A histidine on an exposed strand lay near the middle of this site, offering a ring to lean against and polar atoms for hydrogen bonds. It belonged to a putative nickel-responsive regulator from Thermoprotei, possibly a single domain of that protein, and the binder was a minibinder of 86 residues.

Target sequence: MGKVKRISMTLPEEVLRELDDMMKVTGARNRSKIISNAILSYLSSYRWMLGKKMVSGSVTFIYDHERGEAVRRITHIQHEFIDVIKASIHIHLSERLCLEIISVAGSVERLKALLNELREIKAVIGVNFSLFPIEEY

Starting binder: MSEVERERREYLARMDALYGQAAASMEASHAELRRRRARAEASSGEALARVEREMRQYDRFWRIKQRSFHRHLRRYLRRYRRRLAQ

Backbone model:
Amino acid sequence: MGKVKRISMTLPEEVLRELDDMMKVTGARNRSKIISNAILSYLSSYRWMLGKKMVSGSVTFIYDHERGEAVRRITHIQHEFIDVIKASIHIHLSERLCLEIISVAGSVERLKALLNELREIKAVIGVNFSLFPIEEY
Amino acid sequence: MSEVERERREYLARMDALYGQAAASMEASHAELRRRRARAEASSGEALARVEREMRQYDRFWRIKQRSFHRHLRRYLRRYRRRLAQ
């Protein structure tokens, strides 16, 4: 706590307004503490990329299965990454949308490649992940 | 057992597990769609038509996924046979 550094930055006015509004709702009074916690949360989400060893966790994505060759391309990716994909769940969301949750374990490089391949598919609406270095456990 | 045979067994086991999980997910979705169809049938012809269209689209999705799984399996087995012949 006694080791702080002053910094200056610019943020969009709308972002700052939303932050201030949320502070009123939550009762928070320290803007710097909220920003610090947001940075720590972001860093925690991406810590797995800094390791040089194995990573495990889950990847969740939603796609329009009627658009283009989405189903074929996603099945191809599952084949190409069979070495890191350990399990999968397919959930029908609606007439056009499917949700997939896959459990994964592999190298940082293989998981980064998997995420990149999924993001390149136009029919994929979003990709979320929760990944952890397994050597720390 | 040889390294190539170990790789084959692991690949087939992982493919079987993924296919089985996909099939279970499909069955659960179909059961839910059948329940929605029954409710829609008691409601209106438009509601029923909407559910039946959704069921047909999901059946098509599953057929494409099945064909793609089998295509990749066949390709892998052809490559495996070539490795053994060397």

The binder's first helix ran from the target's I82 along the strand bearing that histidine, H90. Its second helix stretched from the target's loop residue E95 to the helical face formed by V71, T75, H76 and H79. All structures and effects on binding here were computed, and are presumably reasonable guesses rather than measurements. Each step made a swap in the binder and compared it with the incumbent, the best design up to that point.

## Step 1: Q21N

Q21, on the binder's first helix, rested against the target's A87 and hydrogen-bonded to the backbone of S88. Relative to the incumbent, Q21N was predicted to make an equivalent binder. The shorter asparagine only grazed both residues, and the binder's L18 lost touch with the target's I82. Apparently the design could spare these contacts. Q21 stayed.

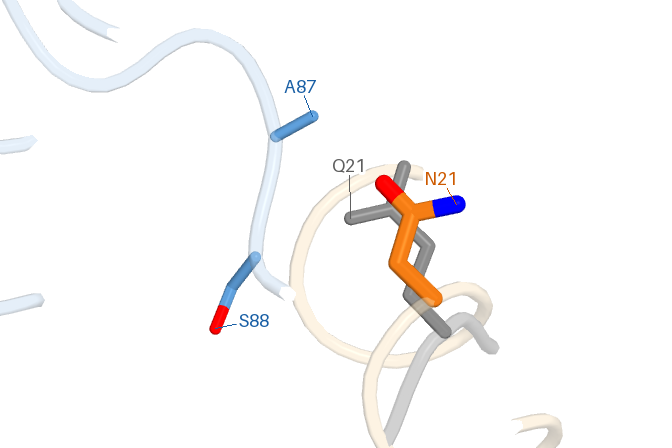
Q21N beside the target's A87 and S88, with the old side chain gray, the new one orange and target residues blue. Throughout, dashed lines are the polar contacts of just the one model drawn; the text goes by what most predictions agree on, which may be fewer bonds.

## Step 2: S43A

S43, also on the first helix, had no steady contact with the target. The S43A variant's affinity was estimated to be close to the incumbent's. Alanine made no contact either, so removing the hydroxyl left the interface with nothing to respond to, and the serine was kept.

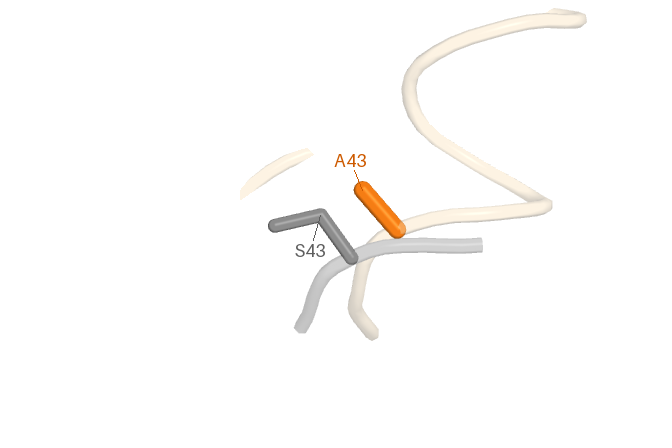
S43A, with no target residue near enough to be drawn.

## Step 3: K65L

K65, on the binder's second helix, lay against the target's V71 and H90, hydrogen-bonded to T75 and Q78, and formed a salt bridge with E100. For K65L, predicted affinity was far lower than the incumbent's. The variant could not be placed reliably on the target and was dropped. Lysine combines a greasy stem with a charged tip; leucine could imitate the stem but probably left the surrounding polar groups without a partner.

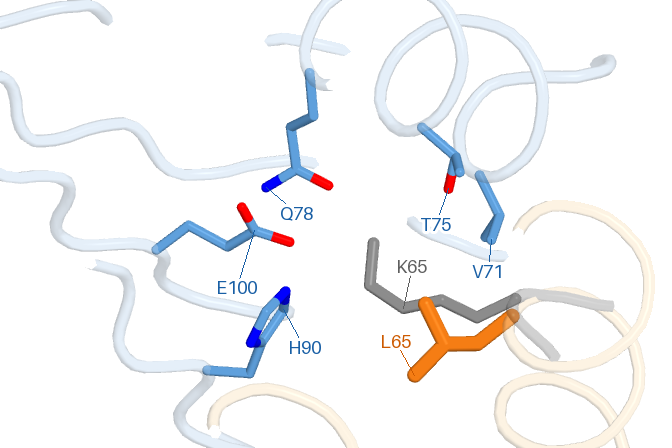
K65L laid onto the earlier design's pose, among the target's V71, T75, Q78, H90 and E100.

## Step 4: R67K

R67 sat on the second helix without a lasting partner on the target. Introducing R67K brought no shift in predicted binding. Lysine kept the charge and likewise stayed unengaged. Elsewhere the binder's E54 met the target's S94, and its Y58 touched and hydrogen-bonded to H90, with no evident benefit. The incumbent stood.

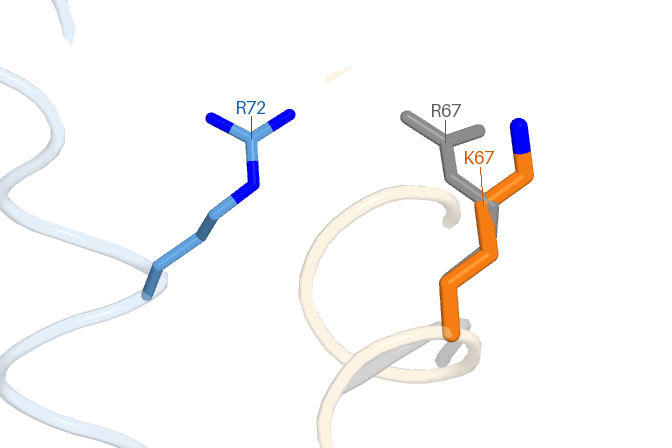
R67K near the target's R72.

## Step 5: R53E

R53, early in the second helix, formed a salt bridge with the target's loop residue E95. The computed verdict on R53E was a loss. No dependable bound arrangement emerged, and the swap was discarded. Reversing the charge would have set one carboxylate opposite another, presumably turning attraction into repulsion.

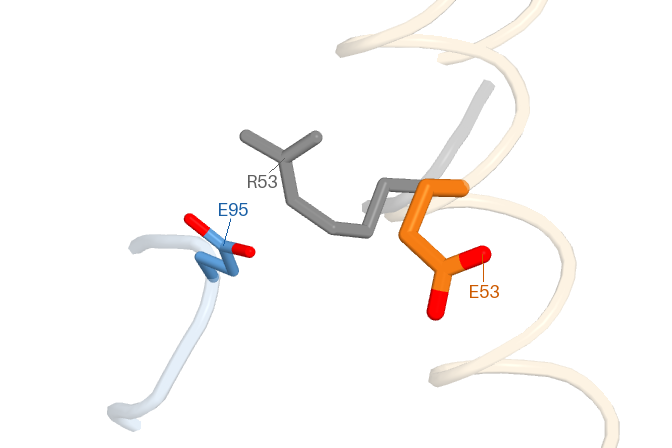
R53E opposite the target's E95.

## Step 6: Y58F

The ring of Y58, on the second helix, leaned on the target's H92. Predicted affinity following Y58F turned out about the same. Phenylalanine preserved that contact, suggesting that the ring was sufficient here and the hydroxyl optional. Y58 remained.

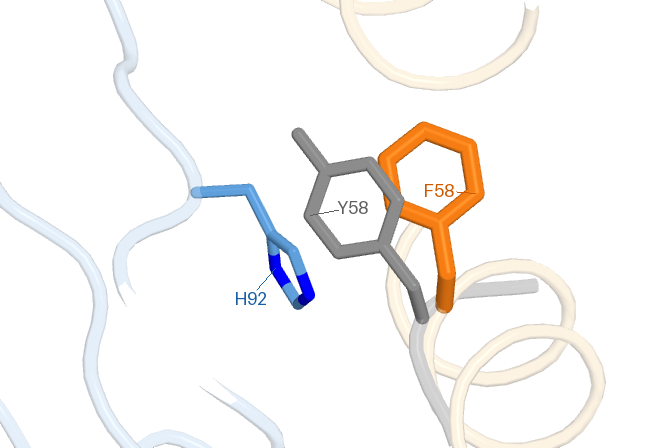
Y58F against the target's H92.

## Step 7: E54D

E54, on the second helix, hydrogen-bonded to the target's H92 and lay against both H92 and E95. Relative to the incumbent, E54D made a poorer binder in the prediction. Its position on the target became uncertain, and it was not kept. Aspartate carries the same charge on a chain one carbon shorter, so the likely problem was reach: the carboxylate may have fallen short of the histidine.

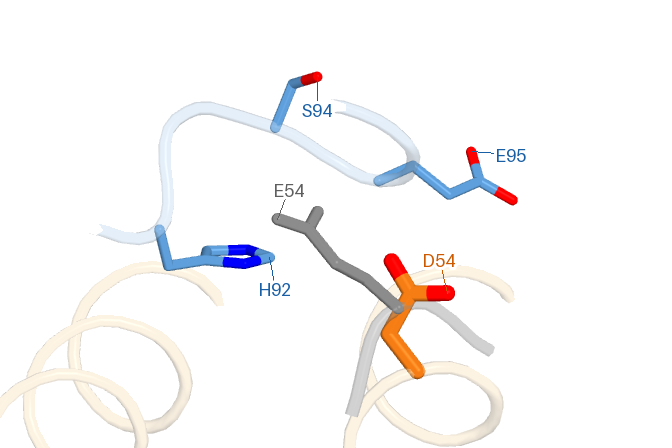
E54D laid onto the earlier design's pose, beside the target's H92, S94 and E95.

## Step 8: I64L

I64, on the second helix, made a hydrophobic contact with the target's V71. The I64L variant's affinity was estimated to be near the incumbent's. Leucine covered V71 too, which suggested tolerance for either branching pattern. The binder's S29 gained a hydrogen bond to the backbone of the target's H92, while its K65 lost the one to T75. Isoleucine was retained.

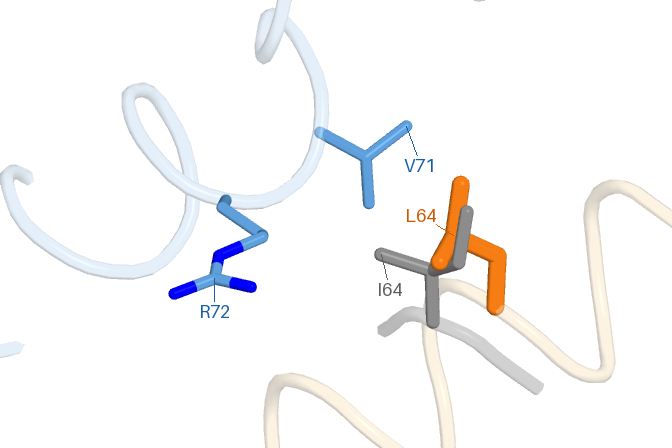
I64L with the target's V71 and R72.

## Step 9: R14Y

R14, on the first helix, lay across the target's I82 and hydrogen-bonded to its backbone. For R14Y, predicted affinity was lower than the incumbent's. The model found no convincing placement for this variant, and R14 stayed. A rigid, neutral ring may have been a poor substitute for a long, flexible, charged side chain, though the cause could not be read from contacts.

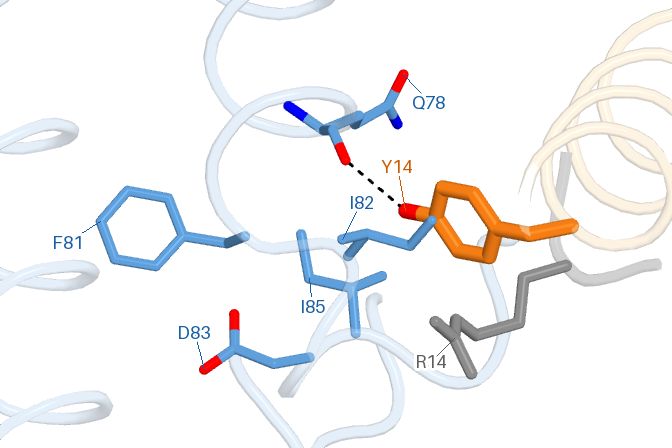
R14Y near the target's Q78, F81, I82, D83 and I85.

## Step 10: Q57R

Q57, a helical turn beyond the binder's R53, rested against the target's E95. Introducing Q57R brought an improvement in predicted binding. Arginine kept the contact and added a salt bridge to E95, which apparently outweighed its nearness to the target's positive R96. Together with step 5, this suggested that the glutamate favored positive neighbors. Q57R was carried forward as the new incumbent.

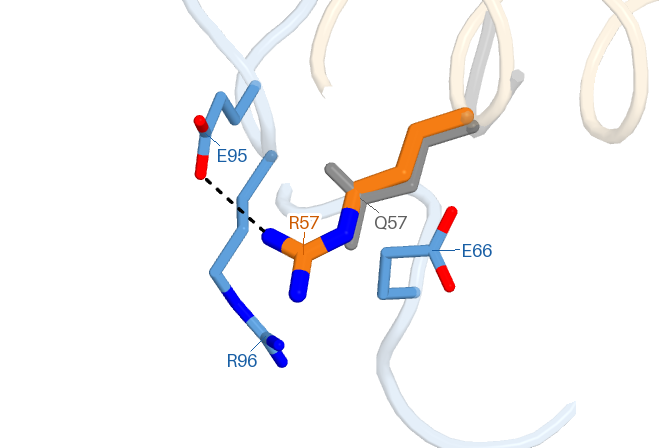
Q57R among the target's E66, E95 and R96.

## Step 11: R14Q

In this incumbent, the binder's R14 still lay on the target's I82 and was close to the like-charged K86. The computed verdict on R14Q was a loss. Glutamine held on to I82 and removed the like-charge pairing, while the binder's L18 gained contact with the target's I85 and A87. These changes did not explain the decline. Arginine was kept.

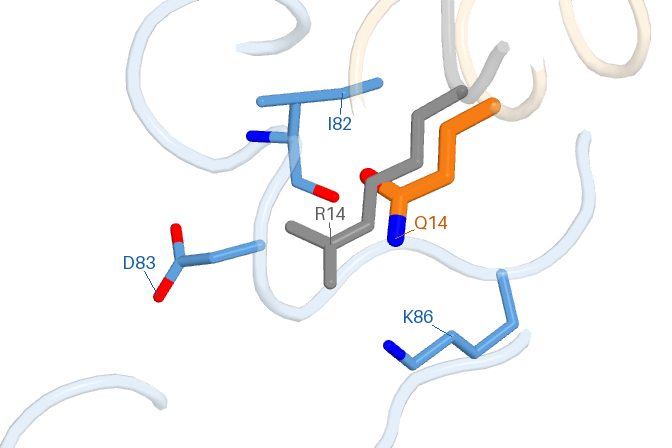
R14Q with the target's I82, D83 and K86.

## Step 12: R60K

R60, on the second helix, formed a salt bridge with the target's loop residue E66. Predicted affinity following R60K turned out essentially unchanged. Lysine had no persistent contact with the target, so this bridge seemed to contribute little, as is common for ion pairs exposed to water. The swap was not adopted.

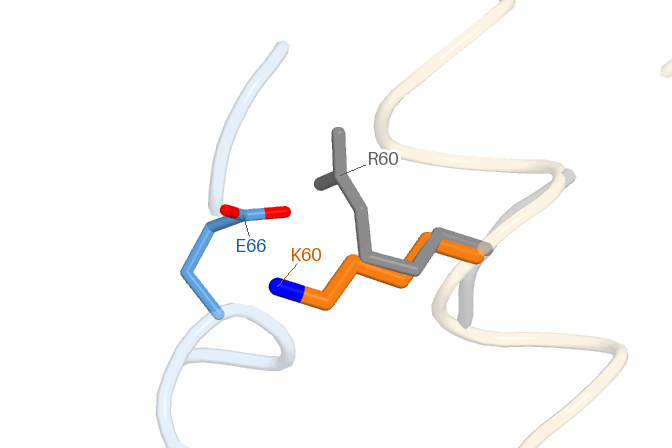
R60K near the target's E66.

## Step 13: S29N

S29, on the first helix, only brushed the target's strand at H90, I91 and H92. Relative to the incumbent, S29N was predicted to make a better binder. Asparagine hydrogen-bonded to the backbone of H90 and H92, as well as to the H90 side chain, and settled against I91 and H92. An amide can both donate and accept hydrogen bonds, which probably suited the free backbone groups of the strand. S29N joined Q57R in the incumbent.

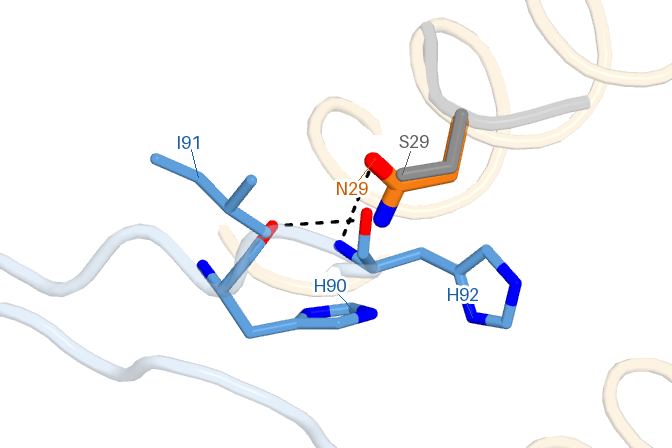
S29N along the target's H90, I91 and H92.

## Step 14: R14Q with N29 present

The binder's R14, still against the target's I82 and near K86, was again swapped for glutamine. The R14Q variant's affinity was estimated to be lower than the incumbent's. Glutamine touched I82 as before, and the binder's Y58 lost a hydrogen bond to the target's H90. Both tyrosine and glutamine gave up arginine's charge, so a longer-range attraction, perhaps to the target's D83, was possible but unproven. R14 stayed.

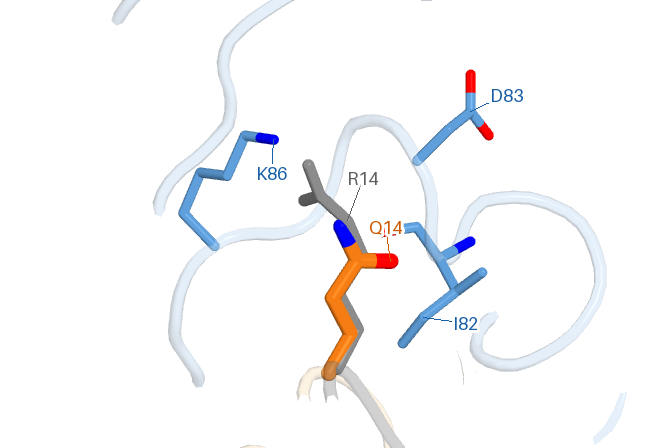
R14Q in the design carrying N29, with the target's I82, D83 and K86.

## Step 15: F61M

F61, on the second helix, nestled among the target's Y63, H65, V71, H90 and C98. For F61M, predicted affinity was similar to the incumbent's. Methionine reached all of these but Y63, and the hydrogen bond from the binder's Y58 to H90 disappeared. The patch appeared to accept hydrophobic bulk without requiring a ring. F61 was retained.

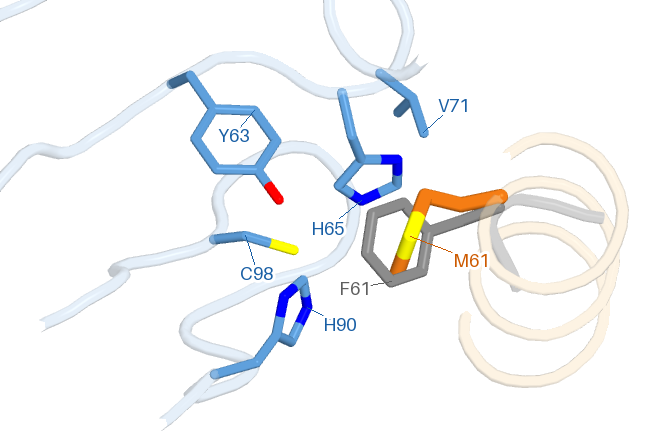
F61M among the target's Y63, H65, V71, H90 and C98.

## Step 16: H72D

The binder's H72, on the second helix, lay against the target's H76 and H79. Introducing H72D brought a rise in predicted binding. Aspartate kept both contacts and hydrogen-bonded to H76. The starting design's histidine had once made such a bond too, but a carboxylate is a strong acceptor and was plausibly the steadier partner. H72D entered the incumbent.

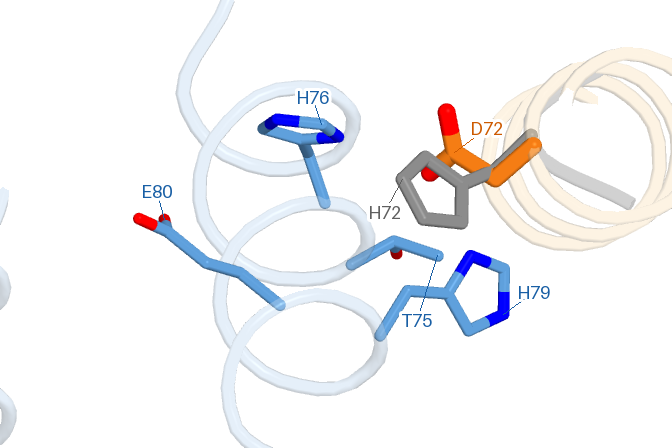
H72D facing the target's T75, H76, H79 and E80.

## Step 17: M15S

M15, on the first helix, covered the target's H79 and I82. The computed verdict on M15S was neutral. Serine hardly reached either residue, and the binder's L18 also slipped off I82. The contacts did not explain why losing this much packing cost so little. Methionine stayed.

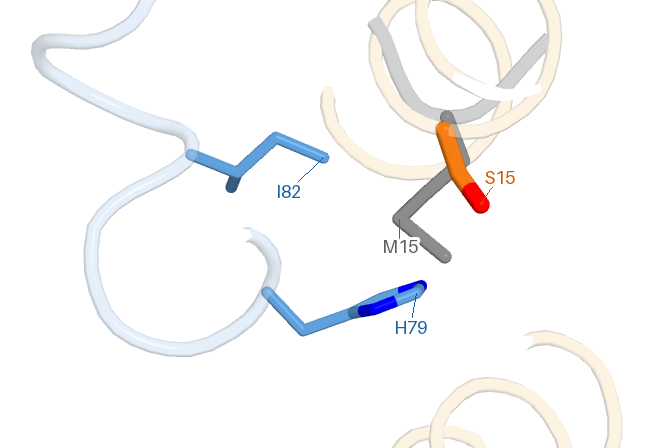
M15S near the target's H79 and I82.

## The resulting design

The best design carried S29N/Q57R/H72D. It was predicted to bind far better than the starting design, through a confidently modelled interface.

Final binder: MSEVERERREYLARMDALYGQAAASMEANHAELRRRRARAEASSGEALARVEREMRRYDRFWRIKQRSFHRDLRRYLRRYRRRLAQ

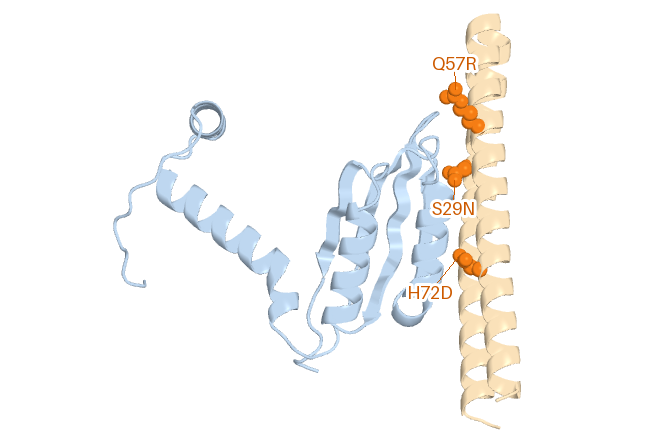
The final complex, with the target pale blue, the binder pale orange and the side chains that differ from the start as orange spheres.

## What the target wanted

The predictions favored polar side chains matched to their partners in charge and reach. On the binder, these were arginines at 53 and 57 facing the target's E95, glutamate at 54 reaching H92, asparagine at 29 along the backbone of H90 and H92, and aspartate at 72 beside H76 and H79. Lysine at 65 proved especially sensitive, although in the final model it retained its bonds to T75 and Q78 without the salt bridge to E100. Arginine was also preferred at 14, over I82, for reasons that remained unclear.

The hydrophobic contacts were more forgiving. Binder position 58 accepted either ring tried against the target's H92, position 61 took phenylalanine or methionine, and position 64 took isoleucine or leucine against V71. The single swaps at 15, 21, 43, 60 and 67 made little predicted difference.

The changes to avoid, on these predictions, were leucine in the polar surroundings of 65, a negative charge at 53, a shortened acid at 54, and tyrosine or glutamine in place of the arginine at 14.